# Side-chain swaps in a nanobody modelled against a thioesterase domain-containing protein

The target is a thioesterase domain-containing protein from Syntrophomonadaceae.

Target sequence: MDVKLYYEKSFGELPNCFQTMNAEFLKYVPDESISVVLPVLEEHLNPGGAMQGGFITAAFDNVFGPLAQLTLQSFGVATIMLSTNYHRPIFSGDNIKITAEVKMKGRTMIHMIAEAYNNEGKLIATANTTYVKTN

Starting nanobody (VHH) sequence: QVQLQESGGGLVQPGGSLRLSCAASGRLSDITLASWFRQAPGKEREFVATAIIRSGRTFYADSVQGRFTVSRDNAKNTVYLQMNSLKPEDTAVYYCAIADGDGLGRYYDYWGQGTQVTVSS

A model of the two together, with the target as the first chain:
């Protein structure tokens, strides 16, 4: 399935935050998972040259959002909680592949987990989240 | 089962060019990205380049930027690495790796056997 096209047919343009991070959909499996890739942007680096943890968490939110919207069939969703563990630094010149999975779906809430990997295929971070439908 | 076979390696002089191919066989329904890696003797395997299949967007290691180009022929189910302006430090075994974009626990689902590239005068 062409996930970008499907998202655009369902909800219109890609989110501004998704585009700002230069993110790109890779794959969507209905009710199960979504994968996204994004580069490490120079403006997101901490003074030590690694991607700041807050931007890694924002990248997770940019993946969880579309998965929640597509799974709940609702544009209106909101993040209730998002927890991230950082396992490995990532630097400019690398990119991040994030895969998120649905763990529990109710009528108005969804629980998801995700893993982020660098170009070498090494785990850099993990996350879990709860989203709610707002409409 | 998907099997990946690299080809196009060989001996070349500095400044020369080679084109590596990575052909996939078996049932290959959902490639989302393809990457090239290399490993020189006594060194860690390192990232070279990635192509995102649907968009054609590419990423390169700094050491090969501007000299290497990754591409795909969708009809042949083949990914290429065009290597120009080759240097002795490009000498390595080159591997391709493919991701289908599904699931947790891994980034790359399939790896090739490797093809040797040797750059020497």
């Amino acid at each position: 399935m062409d996930v970008k096209l499907y998202y655009e047919k369902s909800f219109g343009e890609l989110p501004n935050c998704f585009q700002t991070m230069n993110a790109e959909f890779l794959k969507y499996v209905p009710d199960e998972s979504i994968s996204v890739v994004l580069p490490v942007l120079e403006e997101h680096l901490n003074p030590g040259g690694a991607m700041q943890g807050g931007f890694i968490t924002a990248a997770f939110d940019n993946v969880f959002g579309p998965l929640a919207q597509l799974t709940l069939q609702s544009f209106g969703v909101a993040t209730i909680m998002l927890s991230t563990n950082y396992h490995r630094p990532i630097f400019s010149g690398d990119n991040i592949k994030i895969t998120a999975e649905v763990k529990m779906k109710g009528r108005t809430m969804i629980h998801m987990i995700a893993e982020a990997y660098n170009n070498e295929g090494k785990l850099i971070a993990t996350a879990n989240t709860t989203y709610v439908k707002t409409n | 089962q998907v099997q990946l076979q690299e080809s196009g390696g060989g001996l070349v002089q500095p400044g020369g060019s080679l084109r590596l191919s990575c052909a996939a066989s078996g049932r290959l329904s959902d490639i989302t990205l393809a990457s090239w890696f290399r490993q020189a003797p006594g060194k860690e395997r390192e990232f070279v380049a990635t192509a995102i299949i649907r968009s054609g967007r590419t990423f390169y290691a700094d050491s090969v930027q501007g000299r290497f180009t990754v591409s795909r022929d969708n009809a042949k189910n083949t990914v290429y690495l065009q290597m120009n302006s080759l240097k002795p430090e490009d000498t390595a075994v080159y591997y391709c790796a493919i991701a289908d974009g599904d699931g947790l626990g891994r980034y790359y689902d399939y790896w090739g056997q490797g093809t040797q590239v040797t750059v020497s005068s």

All structures and binding outcomes described here are computational estimates, and none has been measured.

1. Tyr107→Arg, in the binder's CDR3 (numbered sequentially along the chain), is predicted to strengthen binding greatly. The tyrosine hydrogen-bonds to target Asn95 and lies against Lys97, Tyr117, Asn118 and Gly121. Arginine keeps these contacts, reaches target Asn119 and adds hydrogen bonds to the backbone of Asn95, Tyr117 and Asn118. Its long, donor-rich side chain probably suits the carbonyl oxygens there. This mutant becomes the parent, the design on which further swaps are made.

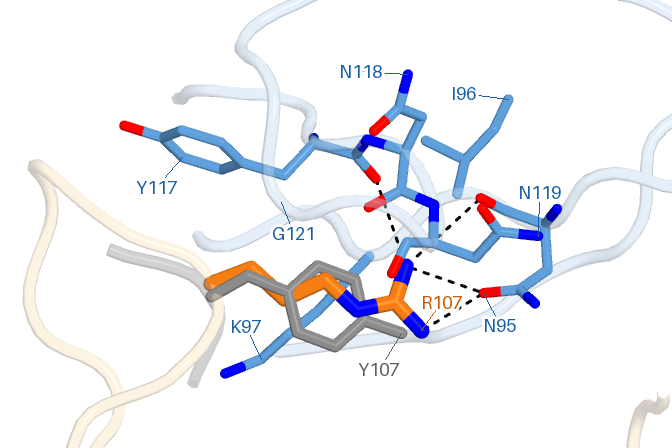
Tyr107→Arg, with the old side chain in gray, the new one in orange and target residues, including Asn95, Tyr117 and Asn118, in blue. Throughout, dashed lines are the polar contacts of just the one model drawn; the discussion ignores those that don't recur across predictions.

2. The CDR3 mutant Asp102→Gln is predicted to bind far worse, and the parent stays. The aspartate rests against target Lys27, whereas the mutant cannot be placed reliably on the target. Losing a negative charge beside the lysine is a plausible cause.

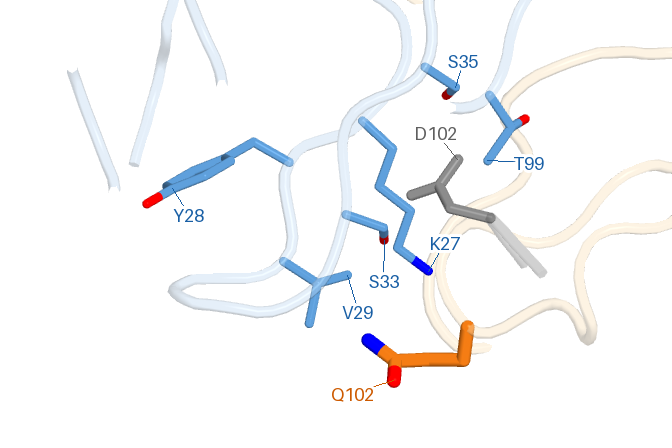
Asp102→Gln overlaid on the parent's pose, near target Lys27, Ser33 and Ser35.

3. Thr32→Leu/Arg57→Tyr/Gly101→Tyr/Asp102→Asn, spanning all three CDRs, is predicted to weaken binding sharply and is discarded. In the parent, Thr32 touches target Leu26 and Lys27, Arg57 hydrogen-bonds to the backbone of target Asn22, and Gly101 and Asp102 lie by target Lys27. The mutant has no dependable pose. Added bulk or lost charge could be responsible, but no single swap can be blamed.

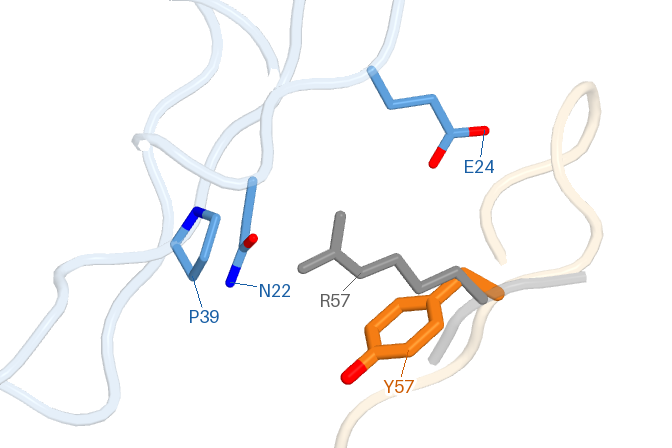
Arg57→Tyr overlaid on the parent's pose, with target Asn22, Glu24 and Pro39.

4. With Arg54→Ser/Gly103→Ser/Leu104→Pro/Arg107→Tyr, the nanobody is expected to bind much worse, so the parent is retained. The parent's Arg54, in CDR2, forms a salt bridge with target Asp2, while its Leu104, in CDR3, covers target Thr99, Glu101, Ile113 and Glu115. The new contacts are uncertain. Undoing the favorable swap at 107 probably contributes, and proline lacks the amide hydrogen that the backbone bond from Leu104 to target Glu101 may need.

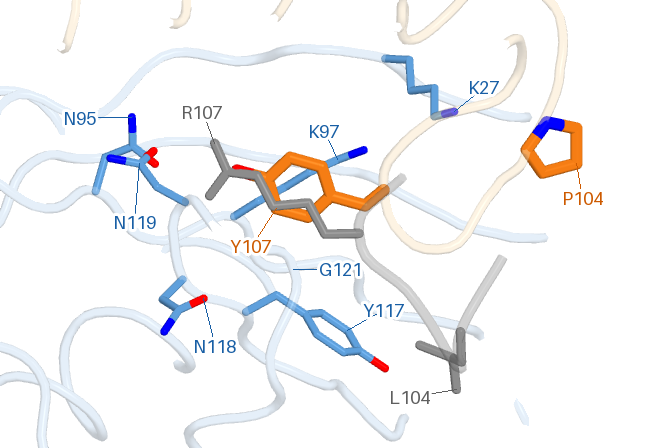
Arg107→Tyr/Leu104→Pro, with target residues including Lys27, Lys97 and Tyr117.

5. Asp102→Thr is predicted to weaken binding severely and is not kept. The parent's contact with target Lys27 gives way to an unresolved binding mode. Threonine and glutamine differ in shape but are both neutral, which suggests that charge matters here.

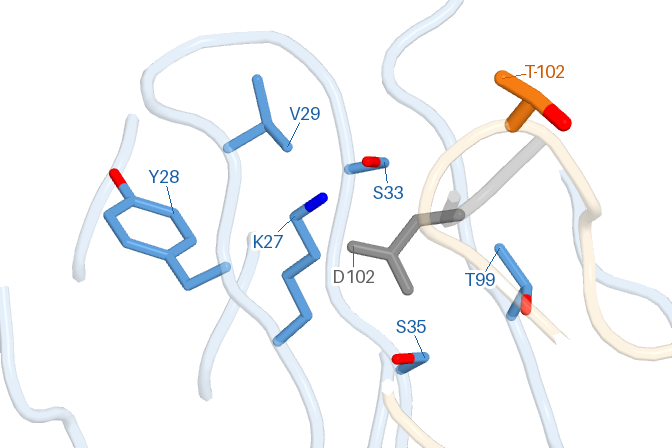
Asp102→Thr superimposed on the parent's pose, near target Lys27, Val29 and Ser33.

6. Thr32→Val/Arg54→Asn/Asp100→Asn/Arg106→Asn leaves predicted binding about the same, and the parent stands. Binder Val32 still touches target Leu26 and Lys27, and Asn100 keeps its backbone hydrogen bond to that lysine. The salt bridge to target Asp2 and the bond from position 106 to target Tyr117 disappear, while binder Asp102 shifts from simple contact to a salt bridge with Lys27. Both arginines appear dispensable, although gains and losses could be cancelling.

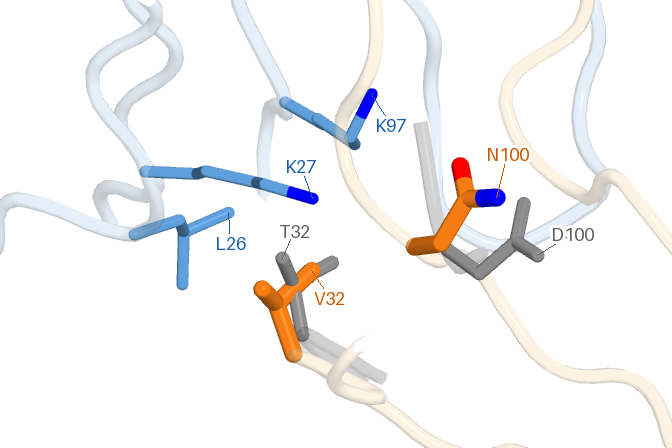
Thr32→Val/Asp100→Asn, with target Leu26, Lys27 and Lys97.

7. Asp100→Thr, in CDR3, gives a mutant that is predicted to bind far worse and is set aside. The backbone hydrogen bond to target Lys27 survives, and binder Phe59 even gains contact with target Pro39, so the contacts do not explain the result. Since asparagine is tolerated in mutant 6, threonine's branching next to the backbone may be more troublesome than the lost charge.

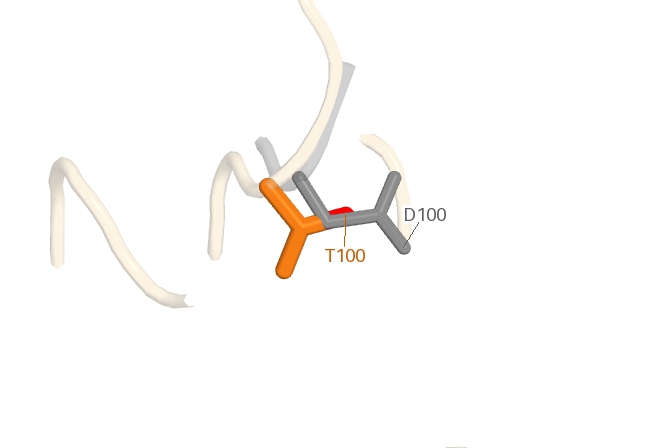
Asp100→Thr, with no target residue near enough to be drawn.

8. The CDR2 mutant Ile52→Val is predicted to bind about as well as the parent and does not replace it. Isoleucine sits against target Leu26 and Val37, which the shorter valine only grazes. Binder Leu33 comes into contact with Leu26, perhaps making up the hydrophobic coverage.

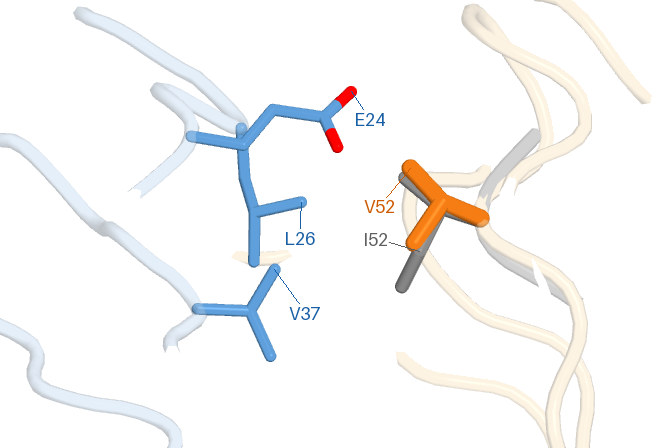
Ile52→Val, with target Glu24, Leu26 and Val37.

9. Asp102→Tyr is predicted to weaken binding, and the aspartate is kept. Tyrosine still lies against target Lys27, and binder Arg107 gains a backbone hydrogen bond to target Lys97. A ring can rest along a lysine but cannot pair with its charge, which may explain a clear loss that is milder than with glutamine or threonine.

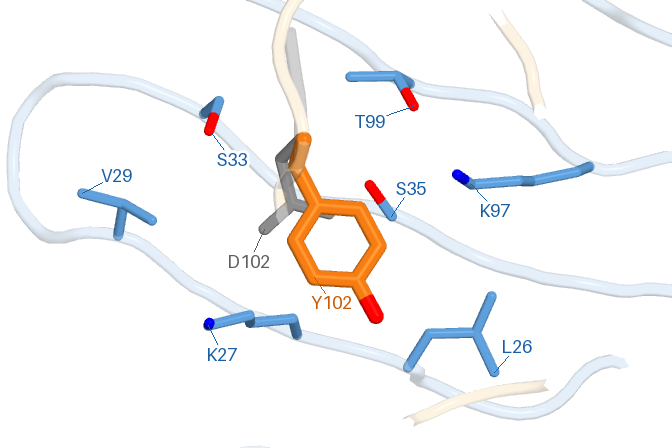
Asp102→Tyr among target residues including Leu26, Lys27 and Lys97.

10. After Gly105→Ile, in CDR3, predicted binding is much weaker, and the swap is dropped. The glycine backbone hydrogen-bonds to target Glu115 and Tyr117, but no trustworthy pose emerges with isoleucine. A bulky side chain probably prevents the loop from approaching this strand so closely.

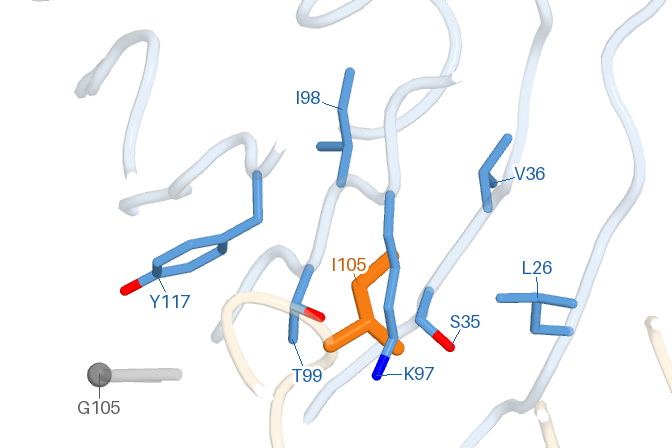
Gly105→Ile overlaid on the parent's pose, near target Ser35, Lys97, Thr99 and Tyr117.

11. The mutant Ile53→Val/Leu104→Thr/Arg106→Thr/Arg107→Leu is predicted to bind far worse and goes no further. Its placement is uncertain, leaving only the parent's contacts as a guide. Binder Ile53, in CDR2, has no steady partner, so the CDR3 swaps are likelier causes. Threonine at 104 offers less nonpolar surface, and leucine at 107 cannot reproduce arginine's side-chain hydrogen bonds.

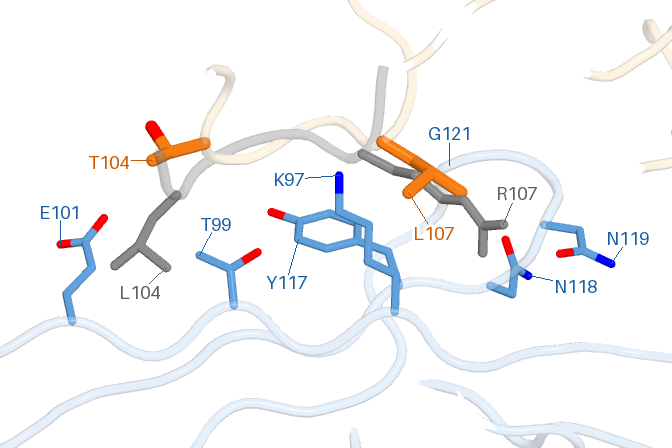
Arg107→Leu/Leu104→Thr, with target residues including Thr99, Glu101, Tyr117 and Asn118.

12. Thr32→Phe/Arg54→Ile/Leu104→Thr/Arg107→Phe is predicted to weaken binding greatly, leaving the parent in place. No reliable complex is obtained. Phenylalanine at 107 cannot supply arginine's bonds to target Asn95, Tyr117 and Asn118, and at 32 it may crowd target Leu26 and Lys27. Neither effect can be separated from the other swaps.

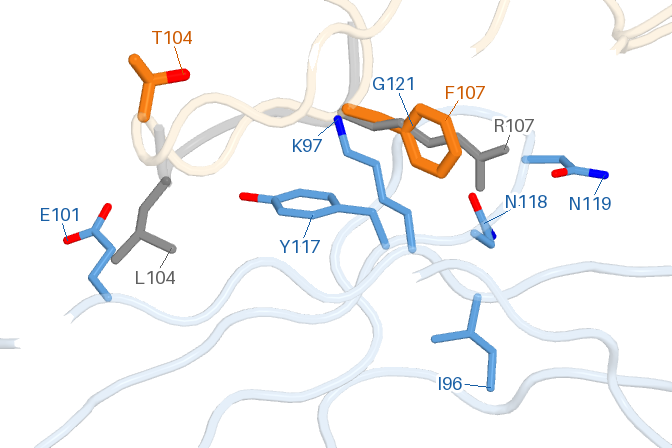
Arg107→Phe/Leu104→Thr, with target residues including Lys97, Glu101 and Tyr117.

13. Phe59→Thr/Gly101→Asp/Gly105→Tyr/Tyr108→His yields a mutant expected to bind much worse, which is rejected. In the parent, Phe59 of CDR2 touches target Asn95, and Tyr108 of CDR3 contacts target Gly121 and hydrogen-bonds to the backbone of Asn119. The mutant's contacts cannot be assigned. Tyrosine at 105 may obstruct the loop as isoleucine seems to, though the other swaps could also contribute.

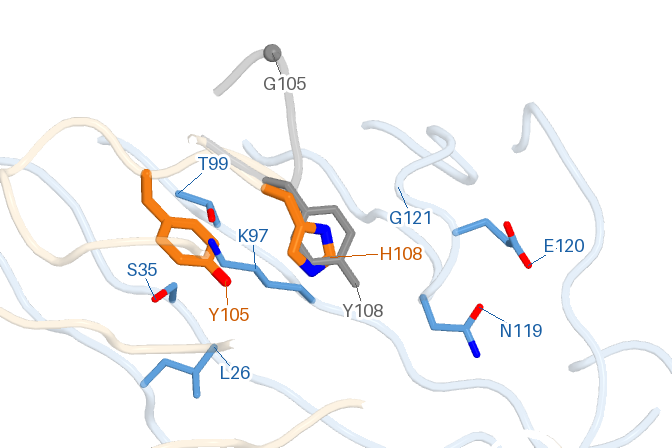
Gly105→Tyr/Tyr108→His superimposed on the parent's pose, near target Lys97, Asn119 and Gly121.

14. Ile52→Asp/Ala99→Val/Asp102→Gly/Arg107→Lys is predicted to weaken binding drastically, and the parent remains. The mutant finds no convincing pose. It puts a charge where the parent meets hydrophobic target Leu26 and Val37, removes the acid beside target Lys27, and offers fewer hydrogen-bond donors at 107. Any of these could matter, so lysine's individual effect is unknown.

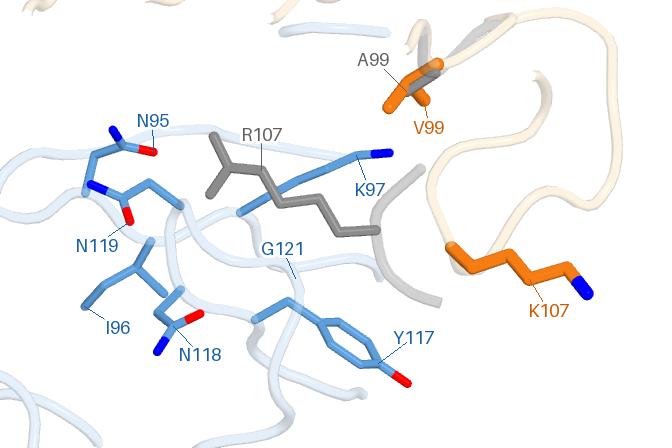
Arg107→Lys/Ala99→Val overlaid on the parent's pose, near target Asn95, Lys97 and Tyr117.

15. The mutant Ile52→Val/Ala99→Asp/Asp100→Leu/Arg106→Pro is predicted to bind better and becomes the parent. In CDR3, Ala99 only brushes target Lys97, whereas Asp99 lies against it and forms a salt bridge. Binder Leu100 preserves the backbone bond to target Lys27, and Asp102 now forms a salt bridge with that lysine. Binder Val52 loosens its contact with target Leu26 and Val37, which binder Leu33 and Phe59 respectively take up. Binder Pro106 lacks the earlier bond to target Tyr117, and the salt bridge to target Asp2 is lost. Because Ile52→Val alone changes little, the gain probably arises in CDR3, plausibly from the new charge pair at 99, although no mutant isolates it.

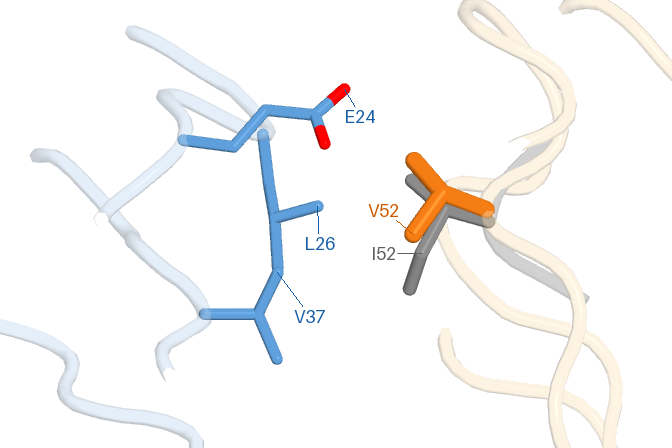
Ile52→Val beside target Glu24, Leu26 and Val37.

16. Gly105→Ser leaves predicted binding essentially unchanged and is not adopted. Glycine's backbone hydrogen bond to target Glu115 gives way to glancing contacts with Lys97, Glu115 and Tyr117. Binder Leu100 loses its bond to target Lys27, while Arg107 regains contact with target Asn119. Position 105 therefore seems able to accommodate a small side chain.

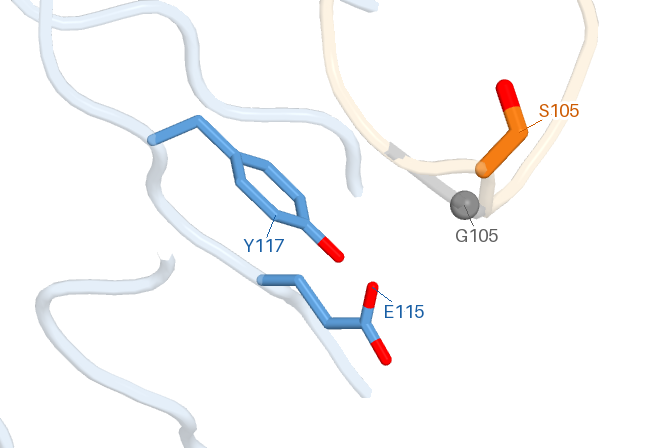
Gly105→Ser, with target Glu115 and Tyr117.

The best design overall is mutant 15, which carries Ile52→Val/Ala99→Asp/Asp100→Leu/Arg106→Pro/Tyr107→Arg. It is predicted to bind far better than the starting nanobody, and its interface is modelled with confidence.

Final sequence: QVQLQESGGGLVQPGGSLRLSCAASGRLSDITLASWFRQAPGKEREFVATAVIRSGRTFYADSVQGRFTVSRDNAKNTVYLQMNSLKPEDTAVYYCAIDLGDGLGPRYDYWGQGTQVTVSS

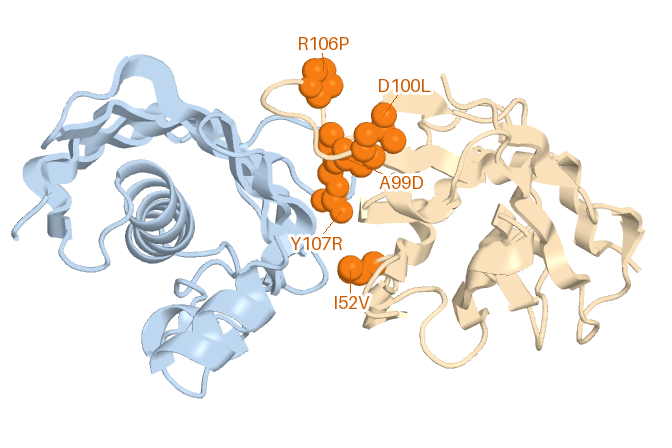
The whole final complex, with the target in pale blue, the binder in pale orange and side chains that differ from the start as orange spheres.

Against this target, the predictions favor an interface carried mainly by CDR3. The clearest preference is for arginine at binder position 107, donating hydrogen bonds around target Asn95 and Asn118. Acidic side chains suit the target's lysines: Asp102 facing Lys27 is supported by single swaps, and Asp99 facing Lys97 only by a combined one. Binder position 105 is best kept small, as glycine or serine. Binder Leu104 supplies nonpolar contact across the target's strands and Tyr108 hydrogen-bonds to its Asn119 loop, although neither is tested alone.

Outside CDR3, binder Thr32, Leu33 and Phe59 cover the target's hydrophobic Leu26, Val37 and Pro39, binder Ser55 and Arg57 engage target Glu24, and framework Phe37 and Phe47 meet target Glu120 and Asn119. Binder position 52 accepts isoleucine or valine, and 54 and 106 appear tolerant. The predictions disfavor neutral replacements at 102, bulk at 105, threonine at 100, and combinations that give up Arg107.